Interviewer: The binder covers a patch of alkaline shock protein 23 made of a strand, a neighbouring helix and the adjoining loops.

The target is: MEQGSHKGLVNISDRVISAIIGYAVMDTPGIAGMSGSTVTGNLAKRLGGKISKKGLSVEVTEEDVAIHLQIIVNYGYAIQEVCKSVQQNVRSAVENMLGLTLGVVNIRVEKLVLP

The starting minibinder is: PLRSLIVRVPKEKARERREADDFDVVFEINGERIPLHHDGSNVPPEDDEDEEVGEVPFRYESENATLEDLEQAMRLFFGPDVEVEVRLQ

Backbone model:
Amino acid sequence: MEQGSHKGLVNISDRVISAIIGYAVMDTPGIAGMSGSTVTGNLAKRLGGKISKKGLSVEVTEEDVAIHLQIIVNYGYAIQEVCKSVQQNVRSAVENMLGLTLGVVNIRVEKLVLP
Amino acid sequence: PLRSLIVRVPKEKARERREADDFDVVFEINGERIPLHHDGSNVPPEDDEDEEVGEVPFRYESENATLEDLEQAMRLFFGPDVEVEVRLQ
């Protein structure tokens, strides 16, 4: 049985999880960076784990993992295609490298980098 | 509150948008933030067989956005290689 346990997220270093997801995002063509509110440090709620870093929030539920991204996209790229690629890269990283079931990847594009 | 617009794009692009995950985009035009939301569950049927275009519904939250602003936002969203026509509701 595939053990995509959400509790496994709690046992993996927050730094490793955020690095894997951050790398998947930054490896996507058209991404200029990640933005957003301040990282609140090690956030692990009793009902589930939450990881917050600049432009990244990971919430673990009993069923799946929800990822929230705030990104900066380079001008001249189709935002739809960049976001689709980010979702695909992040899904691959989470499911293949971390063994977790990904529920949703919410993306907020904060800025476009102007020419 | 929320307002609606319909974006007309080639049928292939409309289908791709319908099959993709939803996400939120916040455009920043002249310092004005324009939150824009794709409503993937409200994609109309492909019964416009005489048309080479499909329709993608979006919702947005801006009192100051003009049609021109929304057209620019949608061109940025779909990219320069896609013909885009925006209709307000």

How do they meet?

Designer: The binder's second strand runs along the target's strand at V109, while its second helix ends against target I79 and Q80. All structures and outcomes here are computed predictions, not laboratory measurements.

Interviewer: What happens with V25T, F27K, L76V and F77Y together in the binder?

Designer: They are predicted to diminish binding sharply. Binder V25 and F27 originally rest against target I79, and L76 and F77 hydrogen-bond to its backbone. The variant has no reliable placement. Added polarity around I79 may hurt, but no edit is isolated.

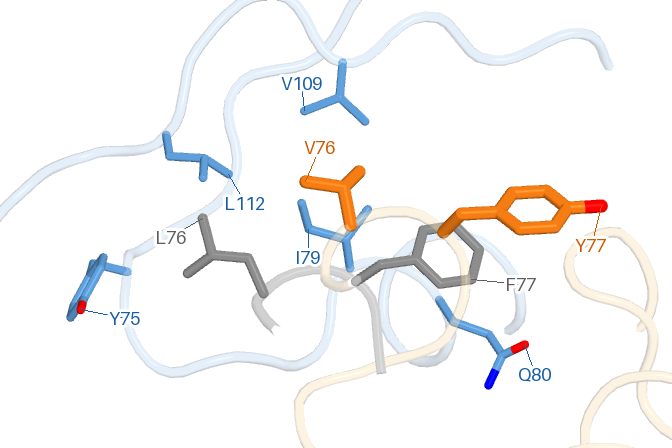
L76V and F77Y are overlaid on the earlier pose near target Y75, I79, Q80, V109 and L112, with old side chains gray, new ones orange and target residues blue. Only one of the repeated predictions is pictured each time, with dashes for its possible hydrogen bonds; the text goes by what most predictions agree on, which may be fewer bonds.

Interviewer: And G79I, in a binder loop?

Designer: That is expected to diminish binding greatly. The glycine only grazes target A78, yet with isoleucine the bound arrangement becomes uncertain. Perhaps the loop needs glycine's small size or flexibility.

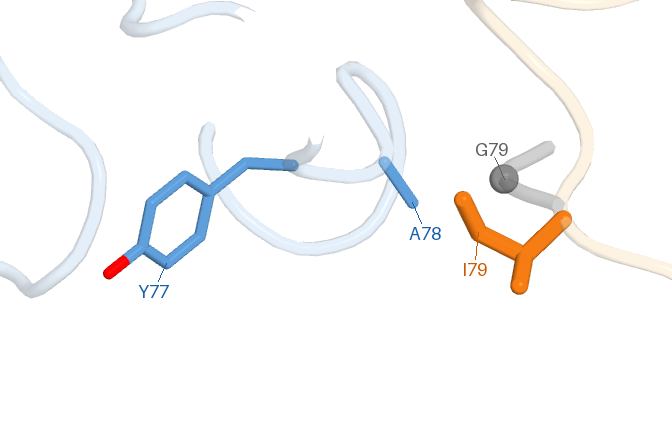
G79I is overlaid on the earlier pose beside target Y77 and A78.

Interviewer: What about V26M, in the second strand?

Designer: Predicted binding is about unchanged, so valine stays. Both side chains lie against target R108, although the backbone hydrogen bond to target V109 drops out.

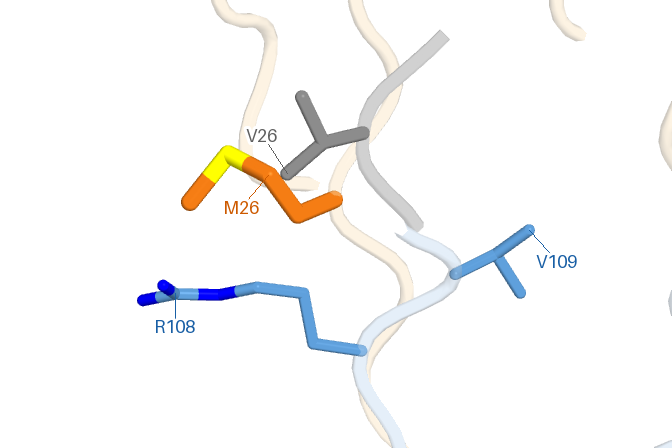
V26M is shown with target R108 and V109.

Interviewer: Suppose R17S, V25Y, V26Y and F77L come together?

Designer: The set is predicted to diminish binding severely. Binder V25, V26 and F77 normally engage target I79, Q80, R108 and V109, while R17 skims Q80. No dependable complex emerges afterward. The tyrosines might crowd the strand, though any edit could contribute.

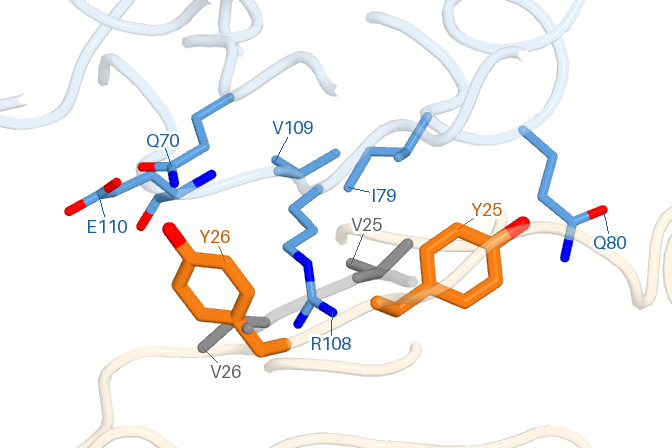
V25Y and V26Y appear near target I79, R108, V109 and E110.

Interviewer: How does F77I fare, in the second helix?

Designer: It gives a large predicted boost to binding and becomes the best design so far. The backbone bonds to target I79 and Q80 persist, while packing shifts from Q80 to I79, a plausible hydrophobic match. Binder D24 also gains a salt bridge to target R108 and a backbone bond to target V109, so the benefit may extend along the strand.

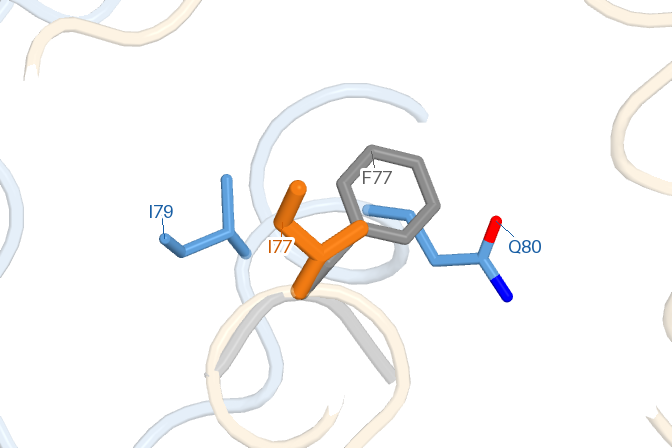
F77I is shown beside target I79 and Q80.

Interviewer: With that carried forward, what does F23Q do?

Designer: Predicted binding diminishes steeply. This strand phenylalanine nestles among target I79, Q80, C83 and I107, and with glutamine the binder cannot be placed reliably. A polar amide probably suits that largely hydrophobic patch poorly.

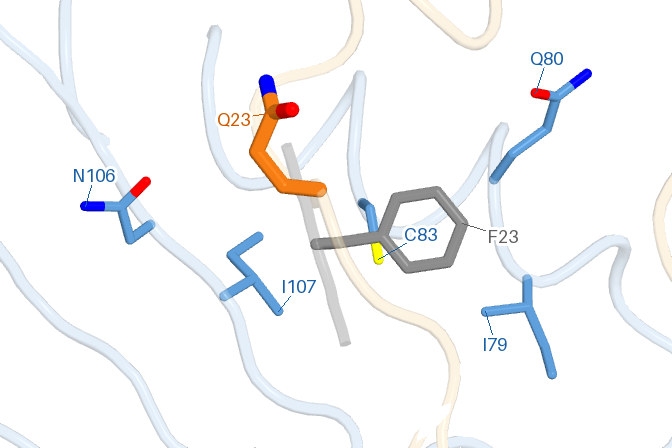
F23Q is overlaid on the earlier pose near target I79, Q80, C83 and I107.

Interviewer: And F23V?

Designer: It is predicted to diminish binding too, though less. Valine retains only target C83 from that patch, and binder D21 loses its salt bridge to target R91. It seems to offer suitable chemistry with too little reach.

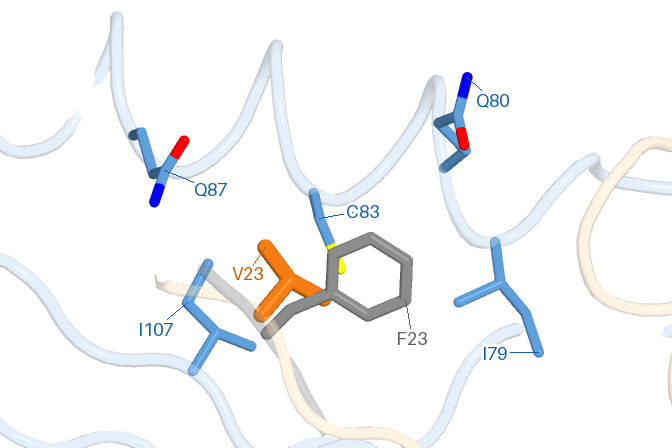
F23V appears with target I79, Q80, C83, Q87 and I107.

Interviewer: What if F23V accompanies D24E, P45E and I77F?

Designer: Computed binding stays about level, and the variant is not kept. Binder V23 again touches only target C83, E24 preserves the salt bridge and backbone bonds, and loop position 45 makes no lasting contact either way. Binder F77 meets both target I79 and Q80. Something apparently offsets the valine, but which edit is unclear.

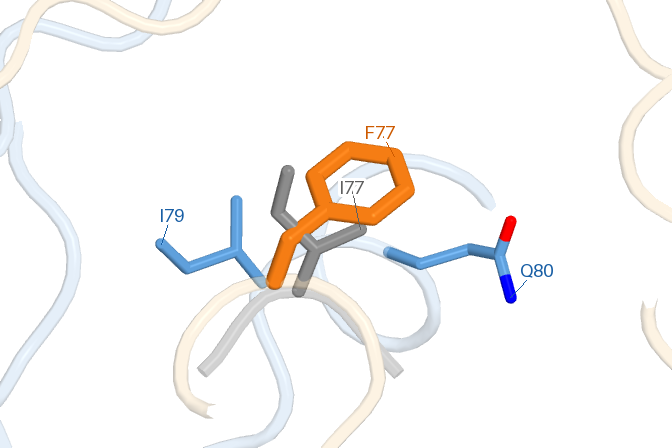
I77F is drawn with target I79 and Q80.

Interviewer: What about D21W, in the loop before the second strand?

Designer: Binding is predicted to diminish greatly. The aspartate contacts target Q87, pairs with target R91 and hydrogen-bonds to the backbone of target V105. Tryptophan leaves no convincing fit, perhaps because it trades charge for bulk.

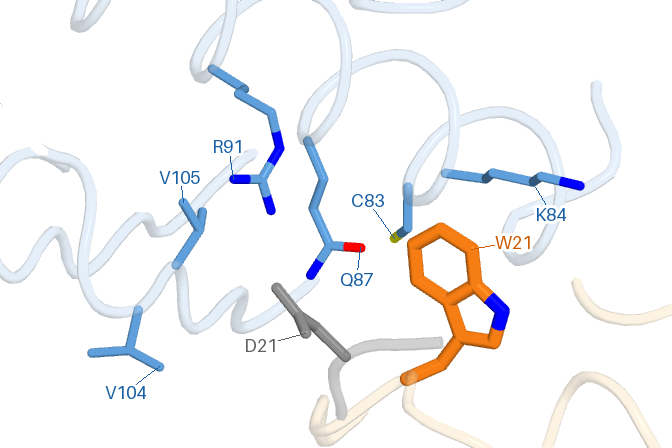
D21W appears near target Q87, R91, V104 and V105.

Interviewer: And the helix edits E16Q, R17E, L76F and I77F?

Designer: Together they strongly diminish predicted binding. Beforehand, binder L76 leans on target Y75 and L112, and I77 on target I79; afterward the placement is unresolved. E16Q removes a negative charge near target E81, but R17E adds one next door, and the new rings may crowd each other. These effects cannot be separated.

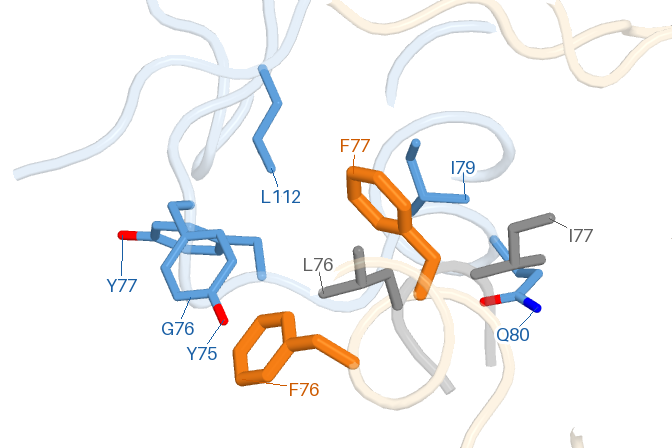
L76F and I77F are shown near target Y75, I79, Q80 and L112.

Interviewer: What does D22L do in the second strand?

Designer: It is predicted to diminish binding. Aspartate only brushes target Q87, V105, N106 and I107, and leucine brushes just Q87 and V105. Such faint contacts don't explain the loss.

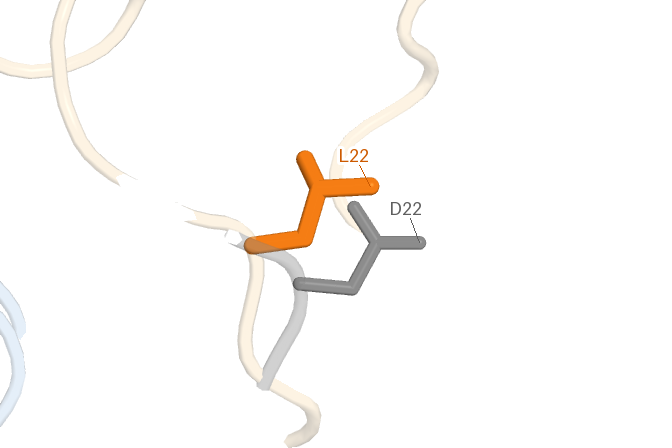
D22L is shown with no target residue close enough to draw.

Interviewer: How about R17N, F23E, I77W and F78S?

Designer: Modelled binding diminishes drastically. Binder R17 and F78 sit by target Q80, and F23 and I77 cover target I79, but the variant has no trustworthy pose. Burying a charge at position 23 is one plausible cause among several.

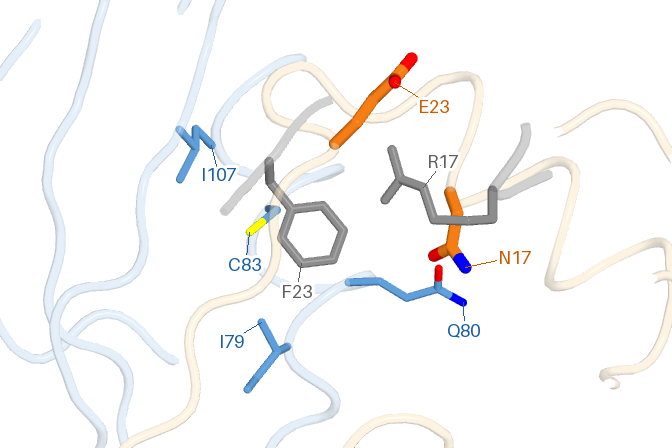
F23E and R17N are overlaid on the earlier pose near target I79, Q80, C83 and I107.

Interviewer: And D24Y, in the second strand?

Designer: It is expected to diminish binding by a wide margin. Tyrosine still touches target R108, but the salt bridge goes, as do the backbone bonds to target I107 and V109. Since glutamate preserves these, an acidic side chain may help align the strands.

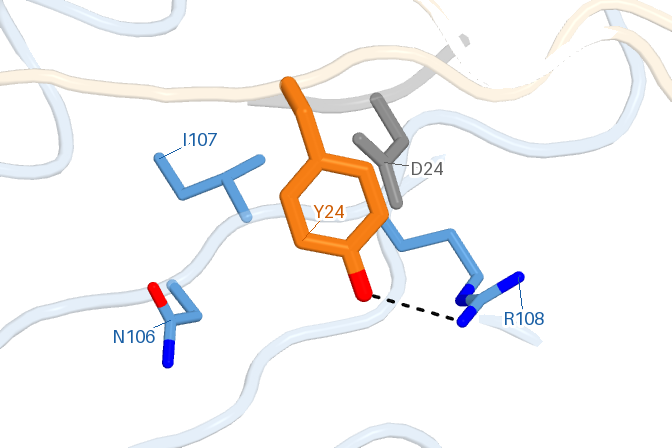
D24Y is drawn beside target N106, I107 and R108.

Interviewer: What about R17S alone, in the first helix?

Designer: It is predicted to boost binding and joins F77I in the best design so far. Arginine hardly engages target Q80, whereas serine hydrogen-bonds to it. Binder D21 gains contacts with target Q87 and V104, and binder D22 a backbone bond to target I107, although binder F27 leaves target I79. The short side chain may let the binder settle closer.

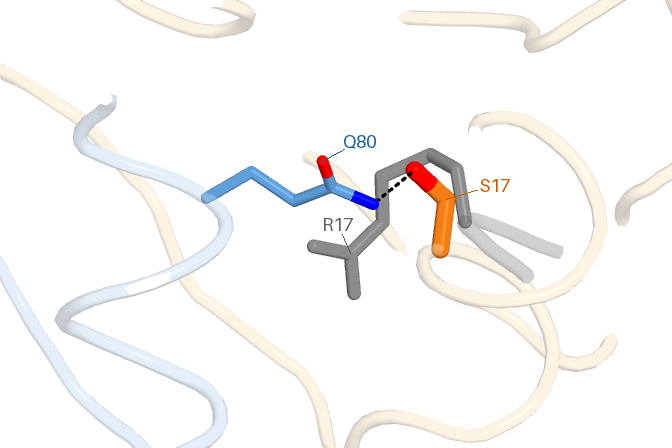
R17S is shown with target Q80.

Interviewer: From there, what do S17A, D22P, D24E and I77F give?

Designer: They diminish predicted binding. Alanine loses the hydrogen bond to target Q80. Proline, which lacks a backbone NH, bonds to target N106 instead of Q87 and I107. Binder E24 and F77 retain their positions' contacts, so suspicion falls on the first two edits, without proof.

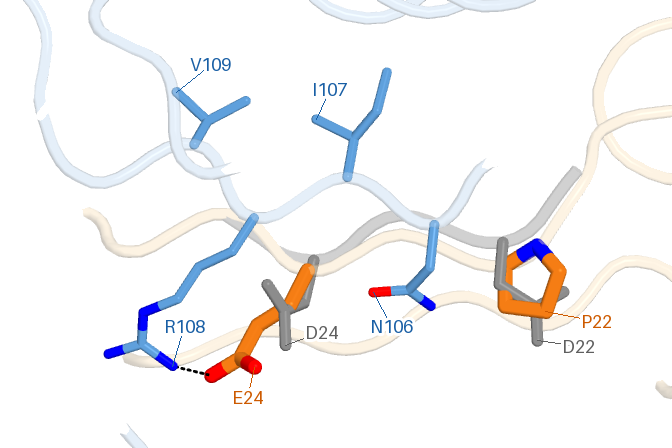
D24E and D22P appear along target N106, I107, R108 and V109.

Interviewer: And A20L, D22L, F23V and I77F?

Designer: This combination is predicted to boost binding, making it the best design so far. In the binder's loop, A20 only skims target Q87, whereas L20 joins V23 against target C83. Binder L22 rests on target N106 and keeps the backbone bond to target I107, while F77 covers target I79 and Q80. The salt bridges to target R91 and R108 disappear. L20 may fill space that the smaller V23 vacates, but no variant isolates it.

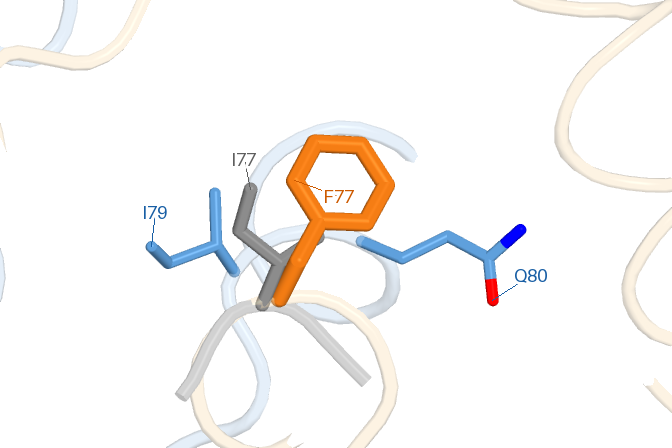
I77F is shown against target I79 and Q80.

Interviewer: What does R33Y do, in the third strand?

Designer: Predicted binding hardly moves, so arginine stays. Tyrosine removes a positive charge near target R108 but finds no stable contact, which suggests that the repulsion costs little.

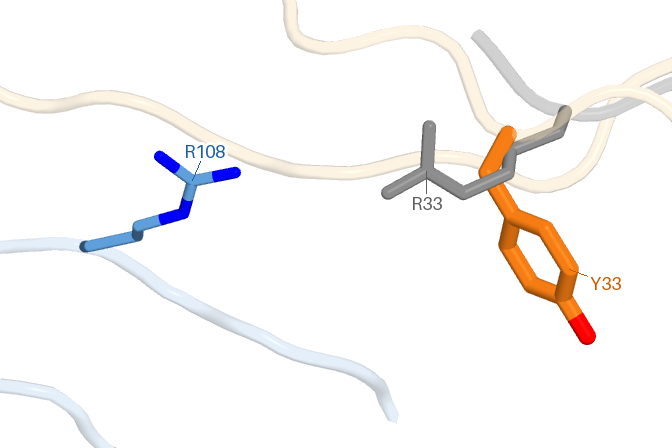
R33Y is drawn with target R108.

Interviewer: Which design is best overall?

Designer: The one carrying R17S, A20L, D22L and F23V, with position 77 back to phenylalanine. Relative to the start, these edits are predicted to boost binding greatly.

Its sequence is: PLRSLIVRVPKEKARESRELDLVDVVFEINGERIPLHHDGSNVPPEDDEDEEVGEVPFRYESENATLEDLEQAMRLFFGPDVEVEVRLQ

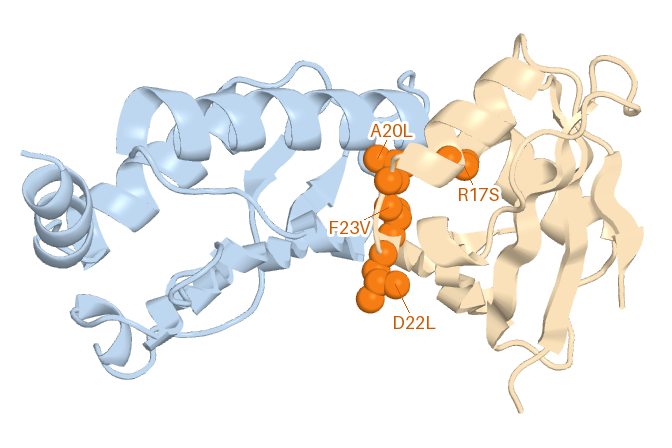
The whole final complex shows the target in pale blue, the binder in pale orange and side chains that differ from the start as orange spheres.

Interviewer: So what does this target want from a binder?

Designer: The predictions favor backbone pairing of binder positions 22, 24 and 26 with target I107 and V109, and of positions 76 and 77 with target I79 and Q80. They favor hydrophobic cover around those bonds: binder V25, F27 and F77 on target I79, L76 on target Y75 and L112, and L20 and V23 on target C83. Elsewhere on the binder, they prefer serine at 17, aspartate at 21, an acidic residue at 24 and glycine at 79.

They disfavor polar residues at binder position 23, bulky aromatics at 21 or 24, and isoleucine at 79. The choices at 22, 23 and 77 depend on their surroundings: D22L and F23V each diminish predicted binding alone, and F77I boosts it, yet the most favored combination has L22, V23 and F77.